Engineer: The target is the ADP-ribose pyrophosphatase YjhB, of the NUDIX family: MTATPASFPVSVKGVAVRDGRVLLLRNERSEWELPGGRIERGESPEECLVREVAEETGWRVRAGPILDSWIYHIAAVDRSVFVVTYGCHPDDCGDPVASHEHNDIGLFSPAEAADLHMPDGYKHSIGRWFTMLSGDSNRDRS

The starting design is a 74-residue minibinder: MSEFDRFLRETFEEVLEEDKAAGIDYGPINLNPGAFSELSALARENAAKPGYEDLSEEEKRESLKRFIRRILDV

Predicted complex (target, then binder):
């Protein structure tokens, strides 16, 4: 029996939250998405995350915990990509500025993000990070 | 196959060749009819944006290459 192991390109995405709002970009599919991108050779997932967020938005972040992973299927080219999402901790940054690679950029509350045209995997990741941050905020207050 | 679809398919192949030469290997790509139909619909939406029709032929090709690369990347 011949084994045919799957291999996938890997995309690392970040949920960066400031003042209760998540940083999102609008792509060529008219979908909102988390900032991030493909891991380069010799790069750790965390290094990829930090680089991509800075390149795409101008924000400096530190990588937090892994939130989720799944296989994302791009129907228009029949390709599958392994996506892993991280929570992110932005430094004191100015307003985010989209690179030329994206059509729009914004900061959204959880309620606003839930209503955006955006893949479910990103919405689930955003929800998980806000839940974790809410738990951390409560501990800070106590 | 429409003239736009032929242009799209040719440009897609050009992107694959250019990126492979630059060290980006997308692996096997299967543009089955269903996949291509979706790609074409998205590409036509991109081409319907205000200002697109004012671009030169070269600018339209470069715009389509950027679109294709964004579709290939997540």
């Amino acid at each position: 029996m011949t084994a045919t192991p799957a291999s996938f390109p890997v995309s690392v995405k970040g949920v960066a939250v400031r003042d209760g709002r998540v940083l999102l970009l609008r792509n060529e599919r008219s979908e909102w998405e988390l900032p991030g991108g493909r891991i380069e050779r010799g790069e750790s997932p965390e290094e990829c995350l930090v680089r991509e967020v800075a390149e795409e938005t101008g924000w400096r972040v530190r990588a937090g915990p892994i939130l989720d992973s799944w296989i994302y299927h791009i129907a228009a080219v029949d390709r599958s990509v392994f996506v892993v999402t991280y929570g992110c901790h932005p430094d004191d940054c100015g307003d985010p500025v989209a690179s030329h690679e994206h059509n729009d950029i914004g900061l959204f509350s959880p309620a606003e993000a839930a209503d955006l045209h955006m893949p479910d995997g990103y919405k689930h990741s955003i929800g998980r990070w806000f839940t974790m941050l809410s738990g951390d905020s409560n501990r800070d207050r106590s | 196959m429409s003239e736009f679809d032929r242009f799209l398919r040719e440009t897609f192949e050009e992107v694959l060749e250019e990126d492979k030469a630059a060290g980006i290997d997308y692996g096997p790509i299967n543009l089955n009819p269903g996949a291509f139909s979706e790609l074409s619909a998205l590409a036509r939406e991109n081409a319907a944006k205000p200002g697109y029709e004012d671009l030169s032929e070269e600018e339209k090709r470069e715009s389509l290459k950027r679109f294709i690369r964004r579709i290939l990347d997540v």

What does the site look like?

Analyst: The target offers a nonpolar stretch from Ile74 to Val77, acidic residues including Glu28, Glu52, Glu56 and Glu101, and arginines at 29, 38 and 79. The binder meets them with its helices, loops and C-terminal tail. All structures and binding effects here are computed, with none measured in a laboratory. Each candidate is compared with the reference, the best design so far.

Engineer: Would the F67L variant be predicted to bind less well than the starting design?

Analyst: No, about as well, so the reference stays. In the binder's third helix, Phe67 rests against the target's Glu28, whereas leucine leans on the target's Arg29. The binder's Arg66 picks up packing with Glu28, while its Ile71 loses packing with that Arg29. These exchanges may roughly cancel.

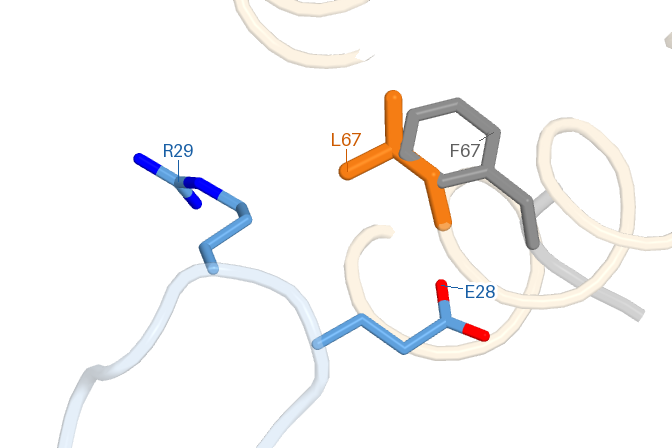
F67L beside the target's Glu28 and Arg29, with the old side chain gray, the new one orange and target residues blue. These views use one predicted model apiece and draw its polar contacts as dashes; the text goes by what most predictions agree on, which may be fewer bonds.

Engineer: Is D73R likely to strengthen binding?

Analyst: Yes, likely, and it becomes the reference. Asp73, in the binder's tail, only grazes the target's Arg29 and Arg38. Arginine forms salt bridges with the target's Glu52, Glu56 and Glu101, plus hydrogen bonds involving the backbone with its Arg29 and Gly36. A long, positive side chain appears to suit this acidic cluster.

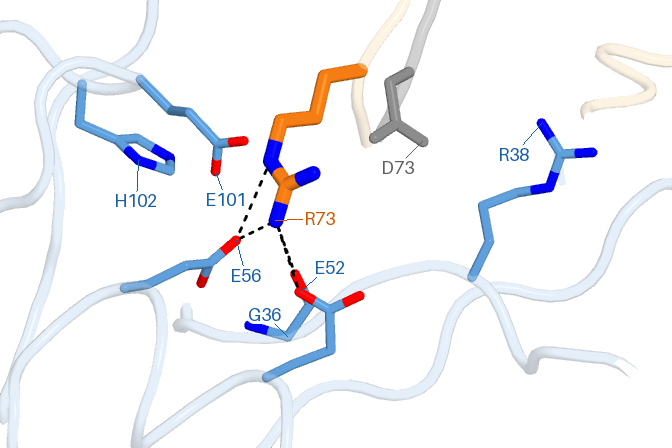
D73R with the target's Gly36, Arg38, Glu52, Glu56, Glu101 and His102.

Engineer: Is the Y26H/L31I variant a poorer binder in the predictions?

Analyst: No, it is a better one, and both swaps carry forward. In a binder loop, histidine keeps Tyr26's backbone hydrogen bond to the target's Arg79 but gives up its packing there. Ile31 sits against the target's Val77, as leucine does. The binder's Pro28 gains a backbone bond to Arg79 while its Leu72 loses one. The contacts don't clearly explain the gain or assign it to either swap.

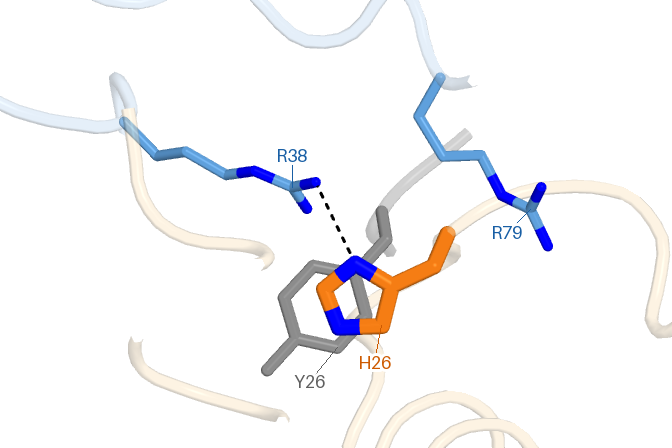
Y26H with the target's Arg38 and Arg79.

Engineer: True or false: P28D weakens predicted binding.

Analyst: True, and it is dropped. Proline and aspartate at this binder loop position both make a backbone hydrogen bond to the target's Arg79, and the new charge finds no salt bridge. The binder's Ile71 also loses packing with the target's Arg29. Proline's rigidity may help hold the loop in shape.

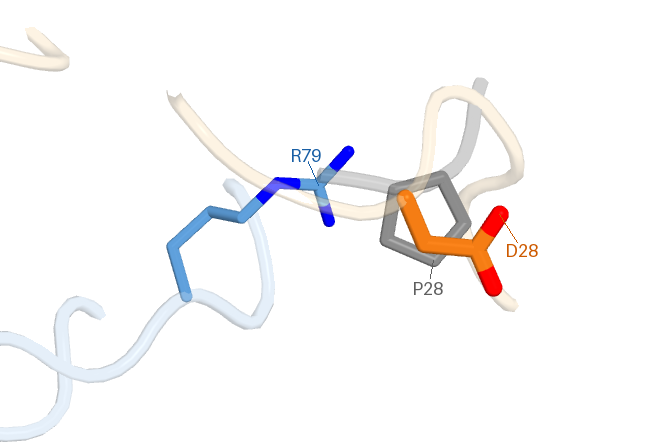
P28D beside the target's Arg79.

Engineer: Would I29N/R73G be expected to bind less well than the reference?

Analyst: Yes, far less well, so neither swap stays. Binder loop position 29 hardly reaches the target's Arg79 with either residue. Gly73 has no lasting contact, giving up the arginine's hydrogen bonds and its bridges to the target's Glu52, Glu56 and Glu101. That is the likelier cause, though the pair leaves it unproven.

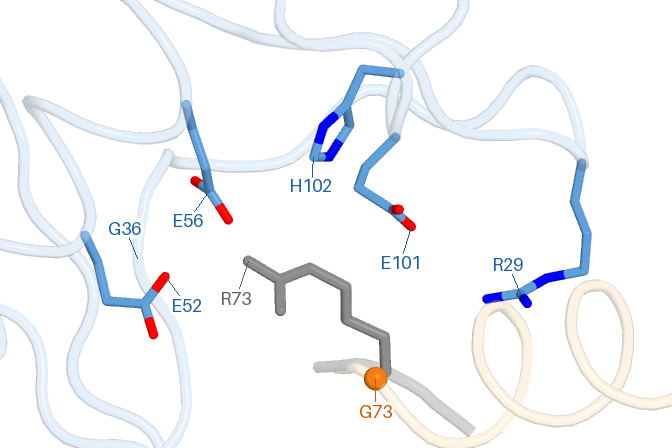
R73G with the target's Arg29, Gly36, Glu52, Glu56, Glu101 and His102.

Engineer: Is R73N/V74Q likely to strengthen binding?

Analyst: No, it probably weakens it, and the reference holds. Asn73 lies against the target's Arg38 and makes a backbone bond to its Ser11, but the salt bridges vanish. The binder's terminal Val74 nestles among the target's Tyr72, Ile74 and Val81; glutamine keeps only Ile74 and the backbone bond to Ser11. Lost charge pairing and lost nonpolar packing could both contribute.

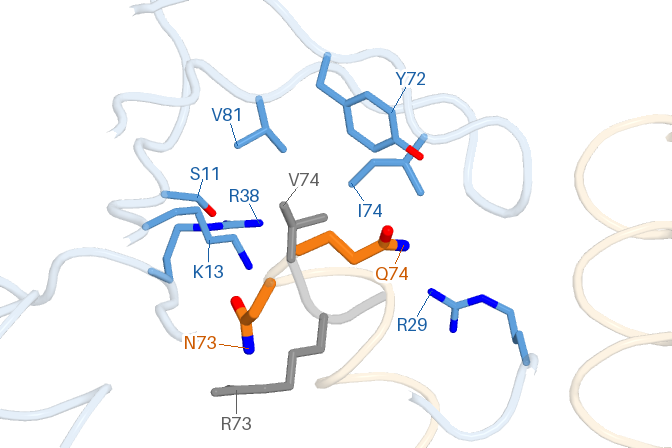
R73N/V74Q with the target's Ser11, Lys13, Arg29, Arg38, Tyr72, Ile74 and Val81.

Engineer: Is the L72Y variant modelled as a poorer binder?

Analyst: No, as a better one, and it is the new reference. At the end of the binder's third helix, Leu72 touches the target's Val77. Tyrosine keeps that contact and reaches the target's Arg79, and the binder's Ile71 now meets Val77 too. The broad ring plausibly covers this surface better, outweighing a few contacts lost elsewhere.

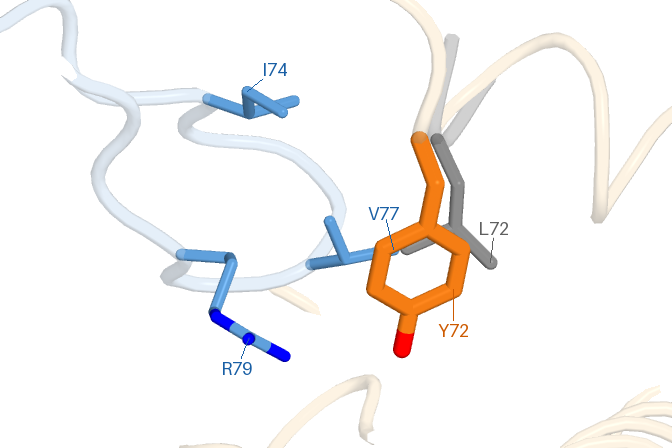
L72Y with the target's Ile74, Val77 and Arg79.

Engineer: True or false: A35S makes the design a weaker binder in the predictions.

Analyst: True, much weaker, so alanine stays. In the binder's second helix, Ala35 just brushes the target's Ala75 through Asp78. Serine adds a hydrogen bond to the backbone of the target's Ala75, so the contacts don't account for the drop. Perhaps a hydroxyl is costly to bury beside this largely nonpolar loop.

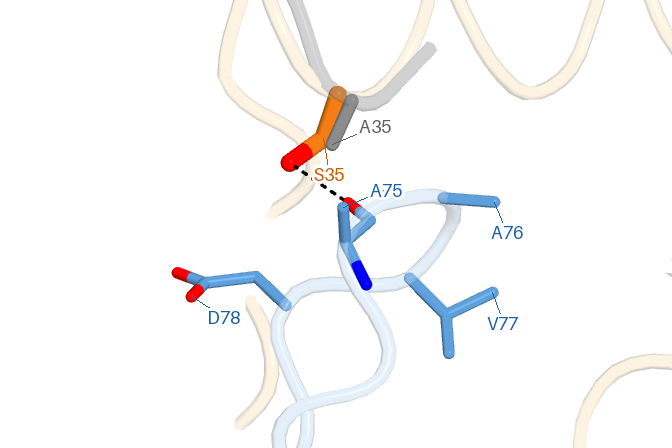
A35S with the target's Ala75, Ala76, Val77 and Asp78.

Engineer: Would I71E be predicted to bind less well?

Analyst: Yes, far less well, and it is set aside. Ile71, in the binder's third helix, fits against the target's Glu28, Arg29 and Val77, with a backbone bond to Arg29. With glutamate, the binder has no reliable placement, so new contacts can't be read. A negative charge between an acidic residue and a nonpolar one is plausibly a poor fit.

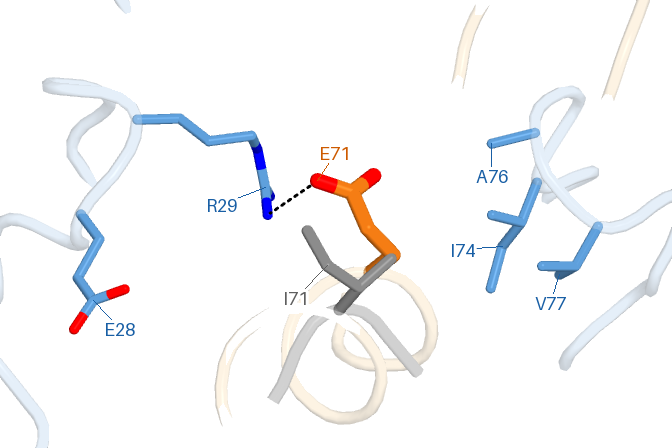
I71E with the target's Glu28, Arg29, Ile74, Ala76 and Val77.

Engineer: Is I71W/V74M likely to strengthen binding?

Analyst: No, it probably weakens it greatly, and both are dropped. The binder's Ile71 and Val74 are compact, branched residues, lying against the target's Val77 and Ile74 respectively. With tryptophan and methionine, the predicted arrangement becomes uncertain. Crowding is a reasonable guess, but either swap could be responsible.

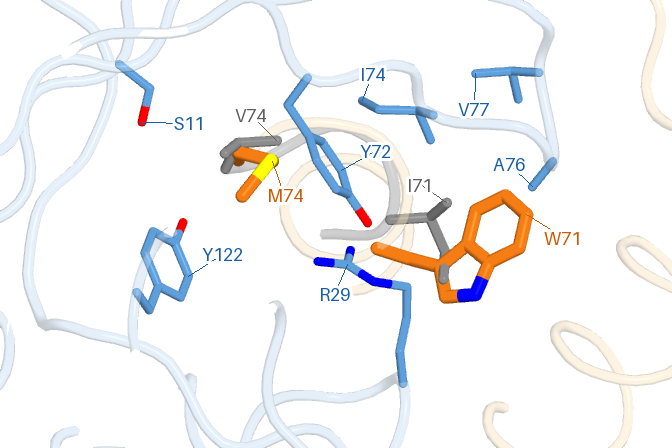
I71W/V74M with the target's Ser11, Arg29, Tyr72, Ile74, Ala76, Val77 and Tyr122.

Engineer: Is the I31L/E38I variant a poorer binder by prediction?

Analyst: No, a better one, and it takes over as the reference. Binder position 31 returns to leucine, still against the target's Val77. In the binder's second helix, Glu38 touches the target's Ala76, while isoleucine covers Ala75 as well. The binder's Arg70 also gains a hydrogen bond to the backbone of the target's His100. Replacing an acid beside two alanines may help, though the swaps aren't separated.

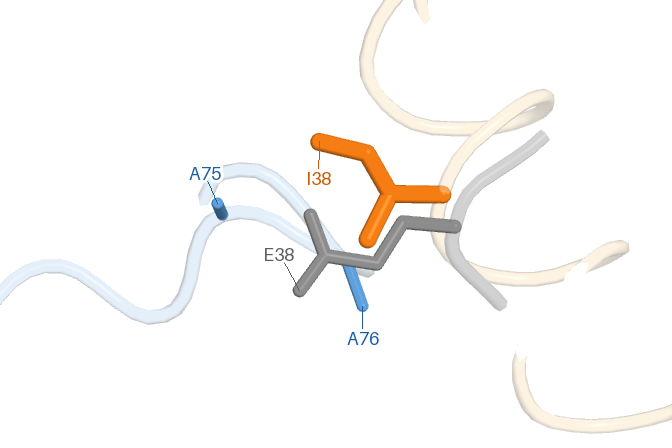
E38I with the target's Ala75 and Ala76.

Engineer: True or false: L39V lowers predicted affinity.

Analyst: True, sharply, so leucine stays. Leu39, in the binder's second helix, presses on the target's Ala76, and with valine no dependable complex emerges. Valine is shorter and less suited to helices, so it may lose that reach or unsettle the helix.

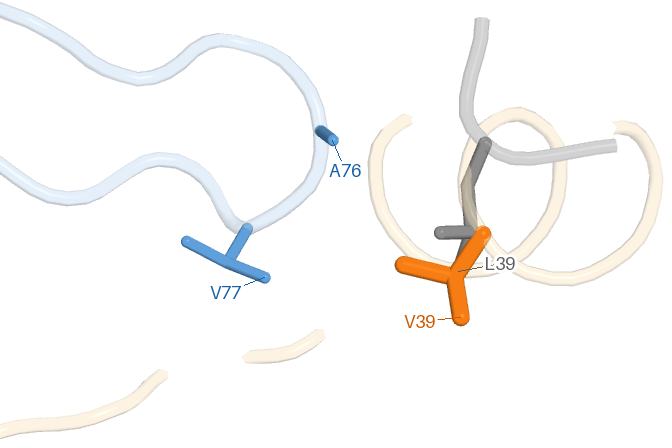
L39V with the target's Ala76 and Val77.

Engineer: Would R73E be expected to bind less well than the reference?

Analyst: Yes, far less well, and arginine is kept. Glutamate preserves the tail's backbone bond to the target's Arg29 but loses the bridges to its Glu56 and Glu101, and probably faces repulsion there. The binder's Tyr72 also lets go of the target's Arg38 and Val77. This single swap supports the case for positive charge at 73.

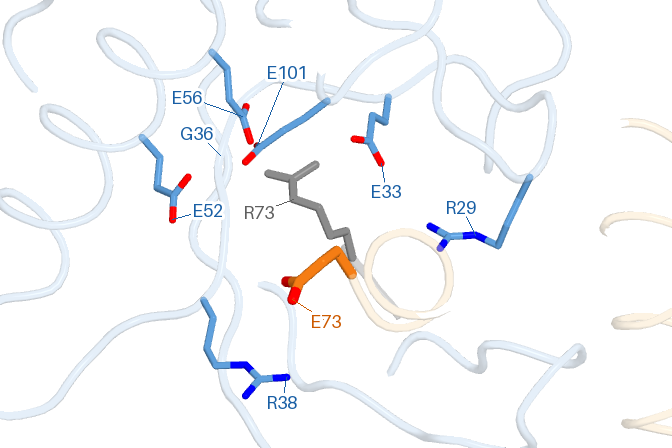
R73E with the target's Arg29, Glu33, Gly36, Arg38, Glu52, Glu56 and Glu101.

Engineer: Is F67K likely to strengthen binding?

Analyst: No, it probably weakens it, so it isn't kept. Lysine retains phenylalanine's packing with the target's Glu28 and adds a salt bridge, but the binder's Ile71 comes away from Glu28 and Val77. Since leucine is tolerated in an earlier candidate, a hydrophobic residue here may support the neighboring packing.

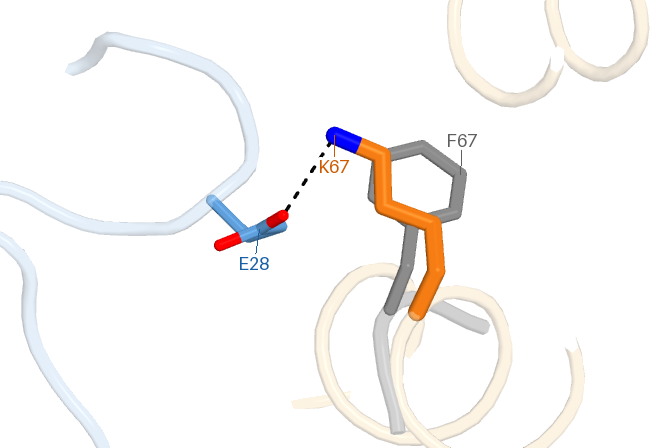
F67K beside the target's Glu28.

Engineer: Is the I38K variant predicted to be a poorer binder?

Analyst: No, an equivalent one, and the reference is unchanged. Lysine covers the target's Ala75 and Ala76 as isoleucine does, presumably using the hydrocarbon part of its side chain. The binder's Arg73 regains a bridge to the target's Glu52, with no clear net benefit.

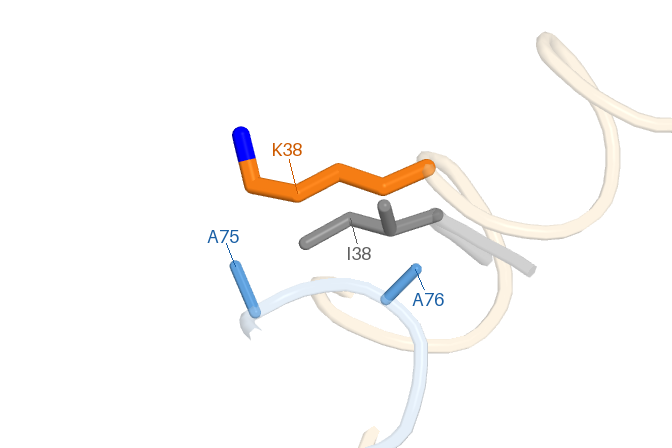
I38K with the target's Ala75 and Ala76.

Engineer: True or false: H26Y makes modelled binding weaker.

Analyst: True, much weaker, so histidine remains. In this reference, the binder's His26 scarcely meets the target's Arg79. Tyrosine and the binder's Pro28 both gain backbone bonds to it, while the binder's Tyr72 loses one to the target's Arg38. Those shifts don't explain so large a fall, but the reversal suggests histidine contributes to the earlier Y26H/L31I gain.

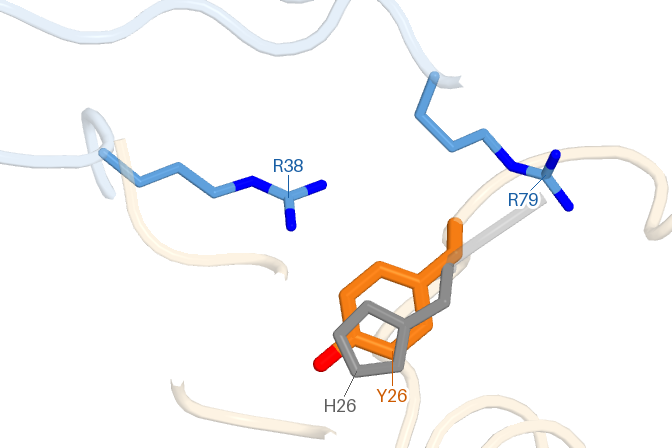
H26Y with the target's Arg38 and Arg79.

Engineer: Would I71R/R73E be predicted to bind less well?

Analyst: Yes, less well, and neither is adopted. The binder's Arg71 bridges to the target's Glu28, but gives up isoleucine's packing and sits near the like-charged Arg29. Glu73 loses the bridges to the target's Glu56 and Glu101 and only skims its Arg29. The drop is smaller than for R73E alone, so Arg71 may partly compensate in this setting.

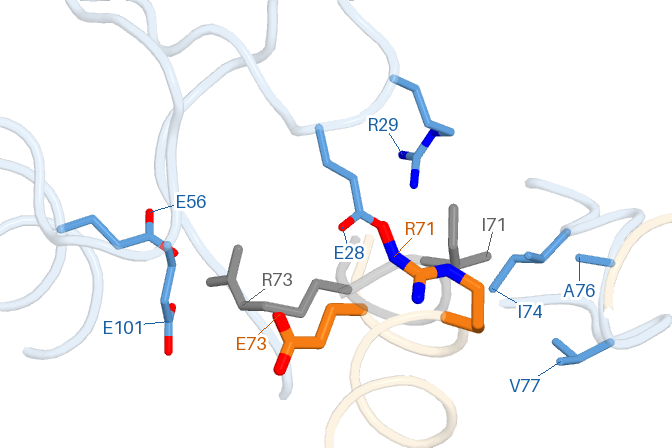
I71R/R73E with the target's Glu28, Arg29, Glu56, Ile74, Ala76, Val77 and Glu101.

Engineer: Which design is best overall?

Analyst: The one carrying Y26H/E38I/L72Y/D73R relative to the start: MSEFDRFLRETFEEVLEEDKAAGIDHGPINLNPGAFSILSALARENAAKPGYEDLSEEEKRESLKRFIRRIYRV

It is predicted to bind far better than the starting design, with a confidently modelled interface.

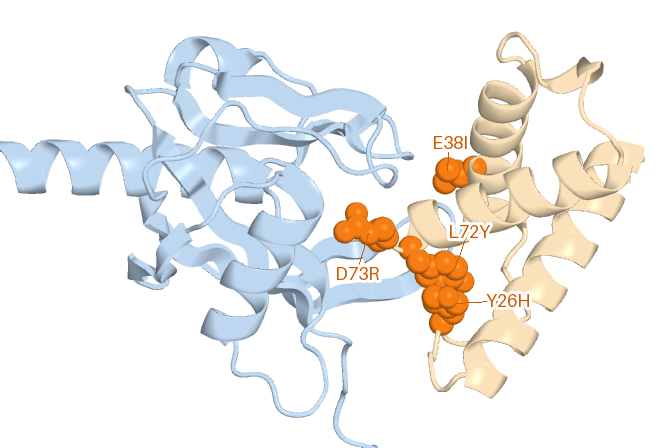
The whole final complex, with the target pale blue, the binder pale orange and side chains that differ from the start as orange spheres.

Engineer: What does this target want from a binder?

Analyst: The predictions favor an arginine at binder position 73, reaching the target's Glu56 and Glu101, flanked by close packing. That means isoleucine at 71 and tyrosine at 72 against the target's Val77, and valine at 74 against its Tyr72, Ile74 and Val81. They also favor binder Leu39 on the target's Ala76, a hydrophobic residue at 67, and Ala35, Pro28 and His26, while 38 accepts isoleucine or lysine.

They disfavor acids at binder positions 71 and 73, shortening 39, and enlarging 71 and 74 together. An extra polar contact is not enough by itself: Ser35 and Lys67 each make one, yet both lower predicted binding.